# Nanobody substitutions at a proline-rich surface of a DUF2249 protein

A surface rich in proline, leucine and methionine offers a binder nonpolar area to bury, but few side chains that can fix its orientation through hydrogen bonds. This site on a DUF2249 domain-containing protein from Xanthomonadaceae mixed such residues with arginines and acidic side chains, which are costly to bury without partners.

Target sequence: MRIRLDLRHLPPPEPMERILDALSTLAPGQWLDASTPMRPLPLWSLLGRDGFAWRLLEDAPGHARMAIWQRGDAAASVSVEASAPP

Starting nanobody (VHH) sequence: QVQLQESGGGLVQAGGSLRLSCAASGSISIIFATDWDRQAPGKQRELVATITDDDETEYADSVKGRFTISRDNAKNTVYLQMNSLKPEDTAVYYCNALIRRPGRLAKVYWGQGTQVTVSS

The predicted pose of the binder on its target:
Amino acid sequence: MRIRLDLRHLPPPEPMERILDALSTLAPGQWLDASTPMRPLPLWSLLGRDGFAWRLLEDAPGHARMAIWQRGDAAASVSVEASAPP
Amino acid sequence: QVQLQESGGGLVQAGGSLRLSCAASGSISIIFATDWDRQAPGKQRELVATITDDDETEYADSVKGRFTISRDNAKNTVYLQMNSLKPEDTAVYYCNALIRRPGRLAKVYWGQGTQVTVSS
Repeated sequence: MRIRLDLRHLPPPEPMERILDALSTLAPGQWLDASTPMRPLPLWSLLGRDGFAWRLLEDAPGHARMAIWQRGDAAASVSVEASAPP
Repeated sequence: QVQLQESGGGLVQAGGSLRLSCAASGSISIIFATDWDRQAPGKQRELVATITDDDETEYADSVKGRFTISRDNAKNTVYLQMNSLKPEDTAVYYCNALIRRPGRLAKVYWGQGTQVTVSS
């Protein structure tokens, strides 16, 4: 199940805070589809250490879009592949 | 707890330089990244520069080539070297950092801000 967050209108560091809050409640089979105004550079190290998988879906000026889910969650992974551009 | 303290602000003439410091103290497991943001009166806060725990950096277009972010791991301190300052750089500069305390989830911490004023 996709949880969509469009955070491109928020000033720093609010996009990061909103992503962290959403990740704290992410359930099995869910994945976060987050859009931010800039690539959230510190997030990658945190995700790897905290047992999340991720995929950058879009990386353009003013729009970084990413999928994030719990590592090993096959249902979420399949849902991401069905929704992601090639 | 965790505290961030900015220093190095002040009044400077256009073309001058300042070095801002952001020192983190307290019970810290990891600092994933530190940002400098700024807010001019009546304007929305904007990102100025960021540095990650593996030294990846990013800058706002308006400061590229003039500002340099760096860090000293031993002191848990991040610096912003600001050269070729312009009146439009006048703002309160804030550091914030994504920090994990031992046994806690990571969260964003803020400093109180330091005023930078650039006169013509």

All structures and effects on binding described here were computed by structure prediction, not measured in a laboratory. In each round, a script made substitutions in the template, the best design up to that point. Numbering runs sequentially along each chain and follows no antibody scheme.

## The binder's CDR loops

Round 1 applied I30S+E58A+P102R+A106G across all three CDRs of the starting design, which had no reliable pose on the target and thus no assignable contacts. The variant came out behind in the prediction. Its pose was also uncertain, and no single substitution could be blamed.

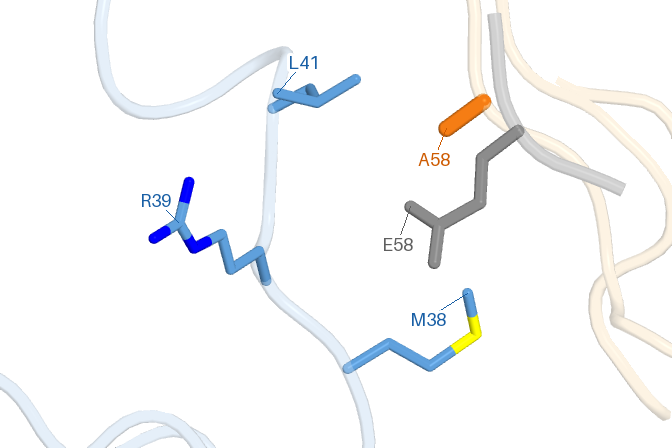
E58A near target Met38, Arg39 and Leu41, with the old side chain gray, the new one orange and target residues blue. These views use one predicted model apiece and draw its polar contacts as dashes; the discussion ignores those that don't recur across predictions.

Round 2 tested K107R, exchanging one positive CDR3 side chain for another. The modelled interaction was essentially unchanged, with the pose still unresolved, and the template kept Lys107.

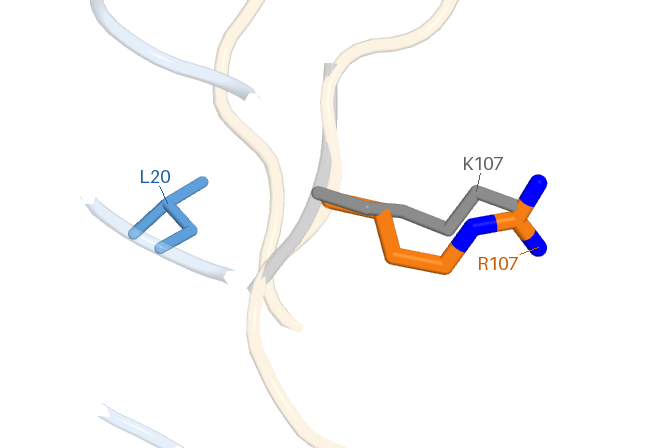
K107R with target Leu20.

In round 3, R100I replaced a charged CDR3 residue with a branched hydrocarbon. The modelled interaction got weaker. Neither design was placed well enough to show why.

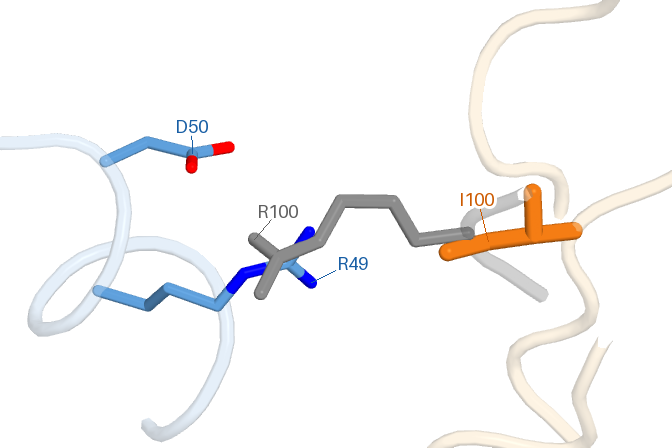
R100I with target Arg49 and Asp50.

Round 4 enlarged a CDR3 valine to an aromatic residue through V108F. This variant fell behind in the prediction. The ring may have been too bulky, although no dependable pose supported that inference.

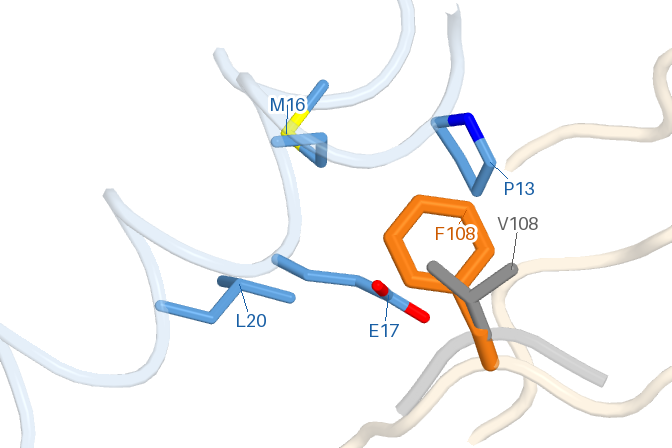
V108F with target Pro13, Met16, Glu17 and Leu20.

Round 5 made the opposite exchange in CDR1, F32V. The modelled interaction weakened, perhaps through loss of nonpolar surface, but the binder's position remained undefined.

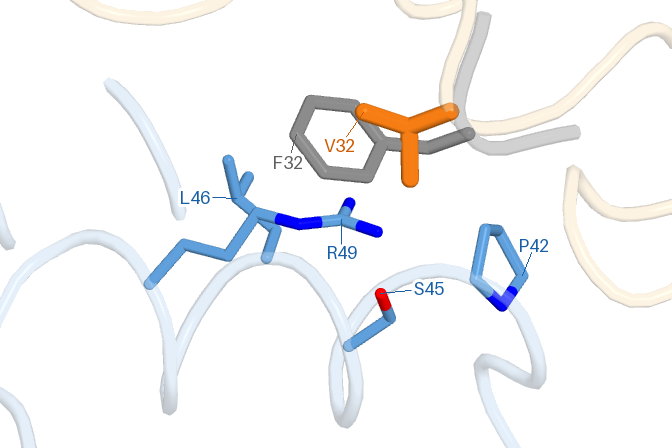
F32V with target Pro42, Ser45, Leu46 and Arg49.

Round 6 tested A106G alone, removing a methyl group from CDR3. It came out behind in the prediction, again without a settled pose. Glycine may have made the loop too flexible.

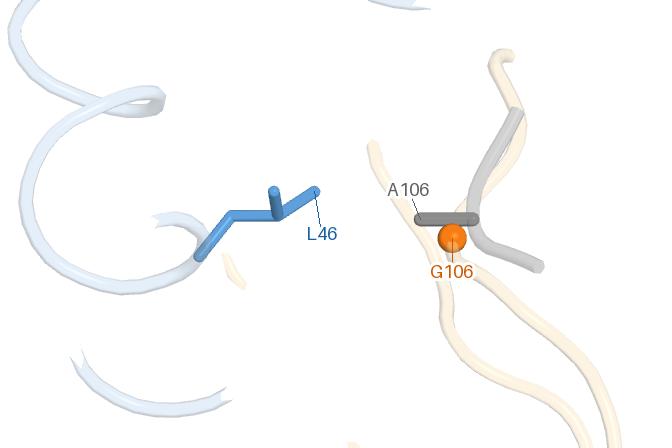
A106G with target Leu46.

Round 7 combined I30F+E58K+L105Y+A106D, adding aromatic rings to CDR1 and CDR3, reversing a CDR2 charge and placing an acid in CDR3. The modelled interaction got weaker, with no trustworthy contacts to explain it. The starting design remained the template.

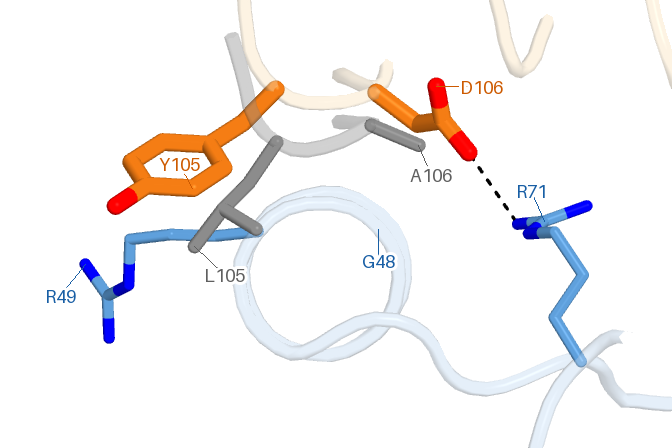
A106D and L105Y with target Gly48, Arg49 and Arg71, the old binder superimposed on the new pose.

## The target's Arg39 loop and Arg49–Asp50 pair

Round 8 introduced E58Q in CDR2, turning a glutamate with no assignable contacts into a neutral amide of similar size. The variant came out ahead in the prediction and became the template. The binder now had a defined pose, in which Gln58 hydrogen-bonded to the backbone of target Arg39 and rested against target Leu41. An amide can donate hydrogen bonds and is easier to bury beside leucine than a carboxylate, which probably explained the gain.

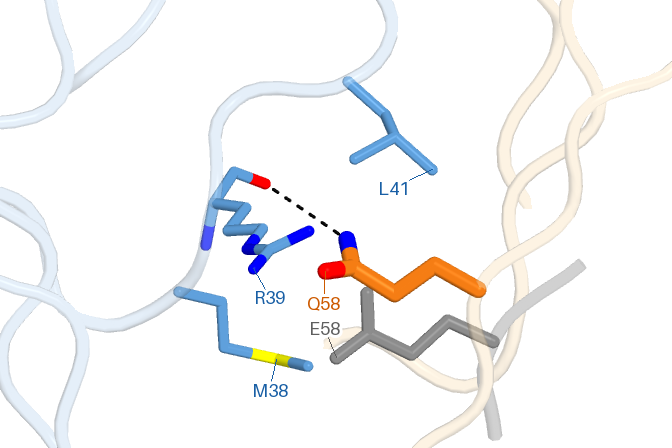
E58Q with target Met38, Arg39 and Leu41.

Round 9 made I30N in CDR1, where Ile30 lay against target Arg49. The modelled interface deteriorated, and the pose became uncertain. The small, polar asparagine was probably a poorer partner for the hydrocarbon stem of that arginine.

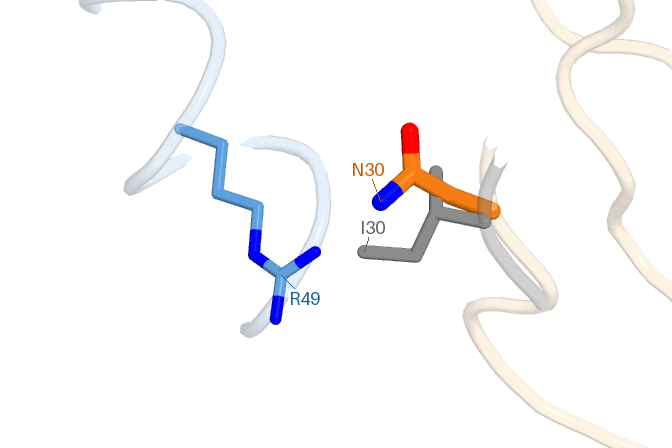
I30N with target Arg49.

In round 10, R100L replaced the CDR3 arginine that formed a salt bridge with target Asp50. The modelled interaction got weaker, and no reliable placement remained. Leucine cannot pair with a carboxylate, and together with the isoleucine of round 3, the result suggested that this position needed its positive charge.

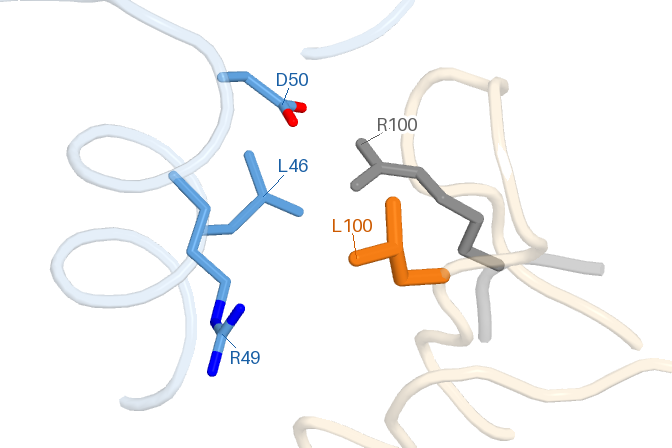
R100L with target Leu46, Arg49 and Asp50.

## Around target Pro42 and Leu46

Round 11 tested A33G in CDR1, removing the methyl group of an alanine that sat against target Pro42. The modelled interface improved greatly, and the substitution joined E58Q in the template. Gly33 only grazed that proline, while binder Thr50 gained contact with target Leu41. Removing the methyl may have let the target helix settle closer to CDR2, although added backbone freedom could also have contributed.

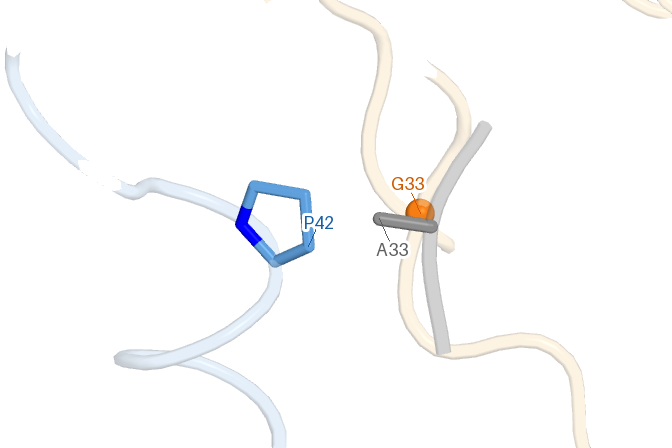
A33G with target Pro42.

Round 12 introduced A106P in CDR3, where Ala106 made marginal contact with target Leu20 and Leu46. The variant finished about level in the prediction and was not retained. Pro106 packed against target Leu46, but this contact alone apparently added little.

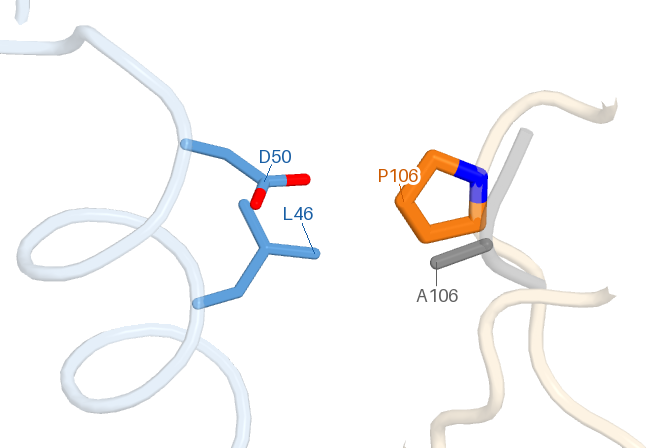
A106P with target Leu46 and Asp50.

Round 13 made D54G at a CDR2 aspartate with no persistent target contact. The modelled interaction held steady, and the template was kept. Gly54 also found no regular partner, consistent with a position outside the interface.

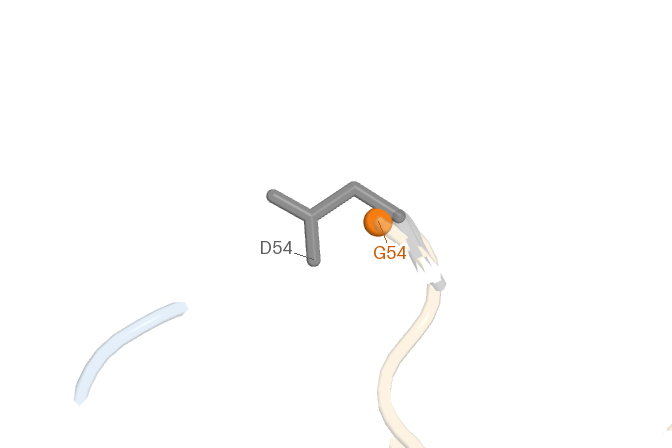
D54G, with no target residue near enough to be drawn.

## Along the target's Leu41–Arg49 helix

Round 14 combined I30R+G33A+Q58N+A106G. In the template, Ile30 contacted target Arg49, while Gly33 and Ala106 touched the target only lightly. Gln58 lay against target Met38, Arg39 and Leu41 and held its backbone hydrogen bond. The variant came out far behind in the prediction and lost its defined pose. Plausible causes included repulsion between binder Arg30 and target Arg49, the restored methyl at position 33 and the shorter reach of Asn58, but their effects could not be separated.

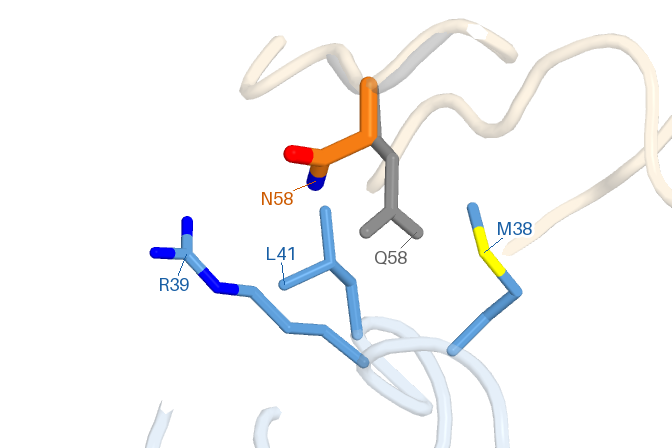
Q58N with target Met38, Arg39 and Leu41, the variant superimposed on the earlier design's pose.

Round 15 applied G33D+T50Y+Q58G+A106P, again changing Gly33, Gln58 and Ala106, along with Thr50 of CDR2, which contacted target Leu41 and Pro42. The modelled interaction became much weaker, and the binder could not be placed with confidence. A charge and a large ring probably fitted poorly beside target Pro42, and Gly58 had no side chain to reach the target backbone.

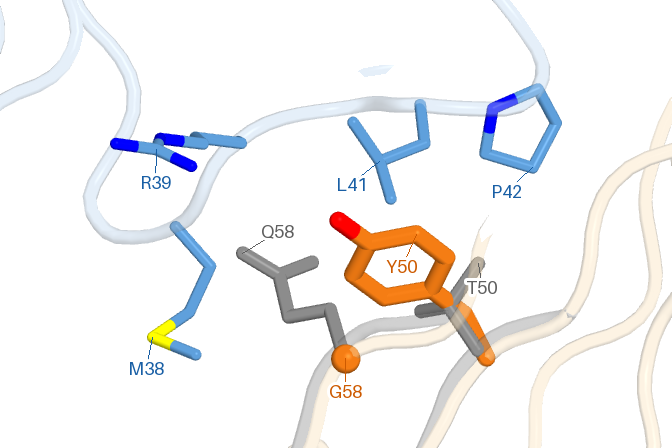
Q58G and T50Y with target Met38, Arg39, Leu41 and Pro42, the variant superimposed on the earlier design's pose.

In round 16, F32M replaced the CDR1 ring that lay across target Ser45, Leu46 and Arg49. The modelled interface deteriorated. Met32 reached the same residues, but binder Asn96 lost its contact with target Pro13. Since valine had also fared worse here, a broad, rigid ring may have seated the binder better than either aliphatic side chain.

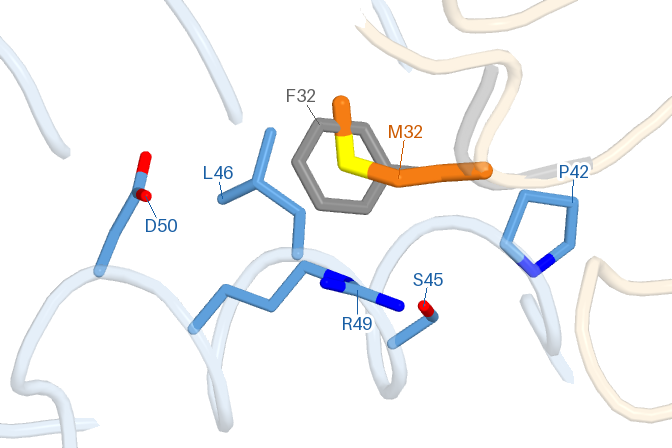
F32M with target Pro42, Ser45, Leu46, Arg49 and Asp50.

Round 17 combined D35T+T50I+T52I+T57S. Asp35 in CDR1 brushed target Met16 and Pro42. In CDR2, Thr50 contacted target Leu41 and Pro42, Thr52 rested on that leucine and Thr57 grazed it. The prediction put this variant far behind. Ile50 kept only target Pro42, Ile52 contacted both Leu41 and Pro42, Thr35 skimmed the proline and Ser57 had no lasting contact. Binder Asp53 and Gln58 also lost their hydrogen bonds to target Ser45 and the Arg39 backbone, respectively. The larger isoleucines may have displaced CDR2, although neither was tested alone.

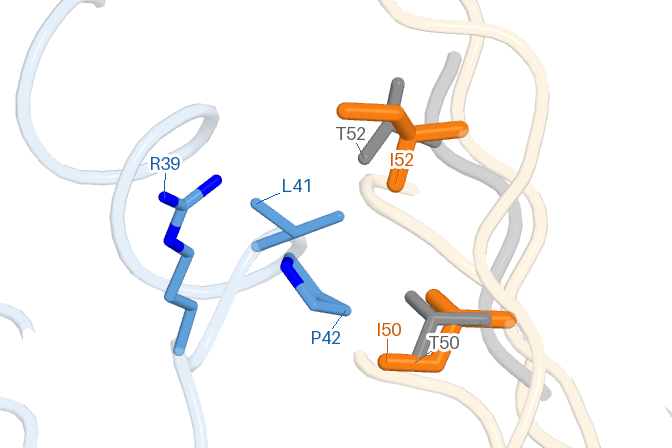
T50I and T52I with target Arg39, Leu41 and Pro42.

## Target Arg49 and the Pro13–Leu20 patch

Round 18 introduced I30Y+L105P+A106P+V108I into the template, which still carried only A33G+E58Q. Ile30 lay against target Arg49. In CDR3, Leu105 had no stable partner, Ala106 grazed target Leu20 and Leu46, and Val108 contacted target Pro13 and Glu17. The modelled interaction got stronger, and all four substitutions were kept.

Tyr30 both packed against target Arg49 and hydrogen-bonded to it. Pro106 met target Leu46, Ile108 extended the valine's contacts to target Met16 and Leu20, and Pro105 made no consistent contact. The added hydrogen bond, fuller nonpolar packing and a stiffer CDR3 could each have helped. None could be credited individually, and A106P alone had made no clear difference.

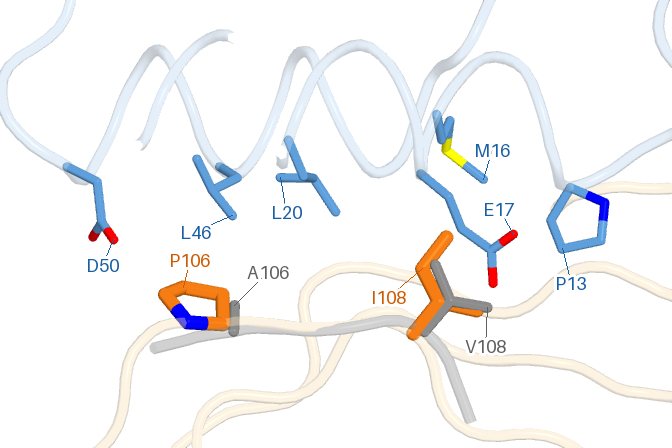
V108I and A106P with target Pro13, Met16, Glu17, Leu20, Leu46 and Asp50.

## The whole interface

The best design overall came from round 18 and carried I30Y+A33G+E58Q+L105P+A106P+V108I. It came out far ahead of the starting nanobody in the prediction, with a confidently modelled interface.

Final sequence: QVQLQESGGGLVQAGGSLRLSCAASGSISYIFGTDWDRQAPGKQRELVATITDDDETQYADSVKGRFTISRDNAKNTVYLQMNSLKPEDTAVYYCNALIRRPGRPPKIYWGQGTQVTVSS

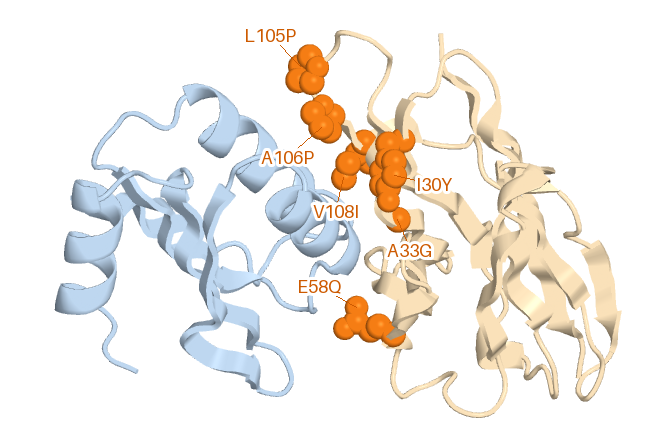
The final complex, with the target pale blue, the binder pale orange and side chains that differ from the start as orange spheres.

The predictions favored close nonpolar packing held in place by polar contacts. The clearest single gains came from a neutral glutamine at binder position 58, bonded to the target's Arg39 backbone, and a glycine at position 33, beside target Pro42. Position 32 did best with an aromatic ring across target Ser45, Leu46 and Arg49, and position 100 with an arginine paired to target Asp50. Combined substitutions gave less direct support for tyrosine at 30, compact threonines at 50 and 52, and isoleucine at 108.

Other contacts came from binder residues that were never varied. Asp53 hydrogen-bonded to target Ser45, Glu56 contacted target Leu41, and Leu98 covered target Pro42 and Leu46. Asn96 and the framework residues Asp37, Gln44, Arg45 and Trp110 lined the target's Pro11–Pro13 stretch, with Gln44 and Arg45 bonding to the backbones of target His9 and Pro12. Framework Leu47 met target Met38.

The predictions argued against removing the ring at binder position 32 or the charge at 100, and against asparagine at 30. On the starting design, they also disfavored glycine at 106 and phenylalanine at 108. Every variant that added bulk at 33, 50 or 52 fell far behind, though always alongside other substitutions, suggesting that small side chains were best suited to face target Leu41 and Pro42.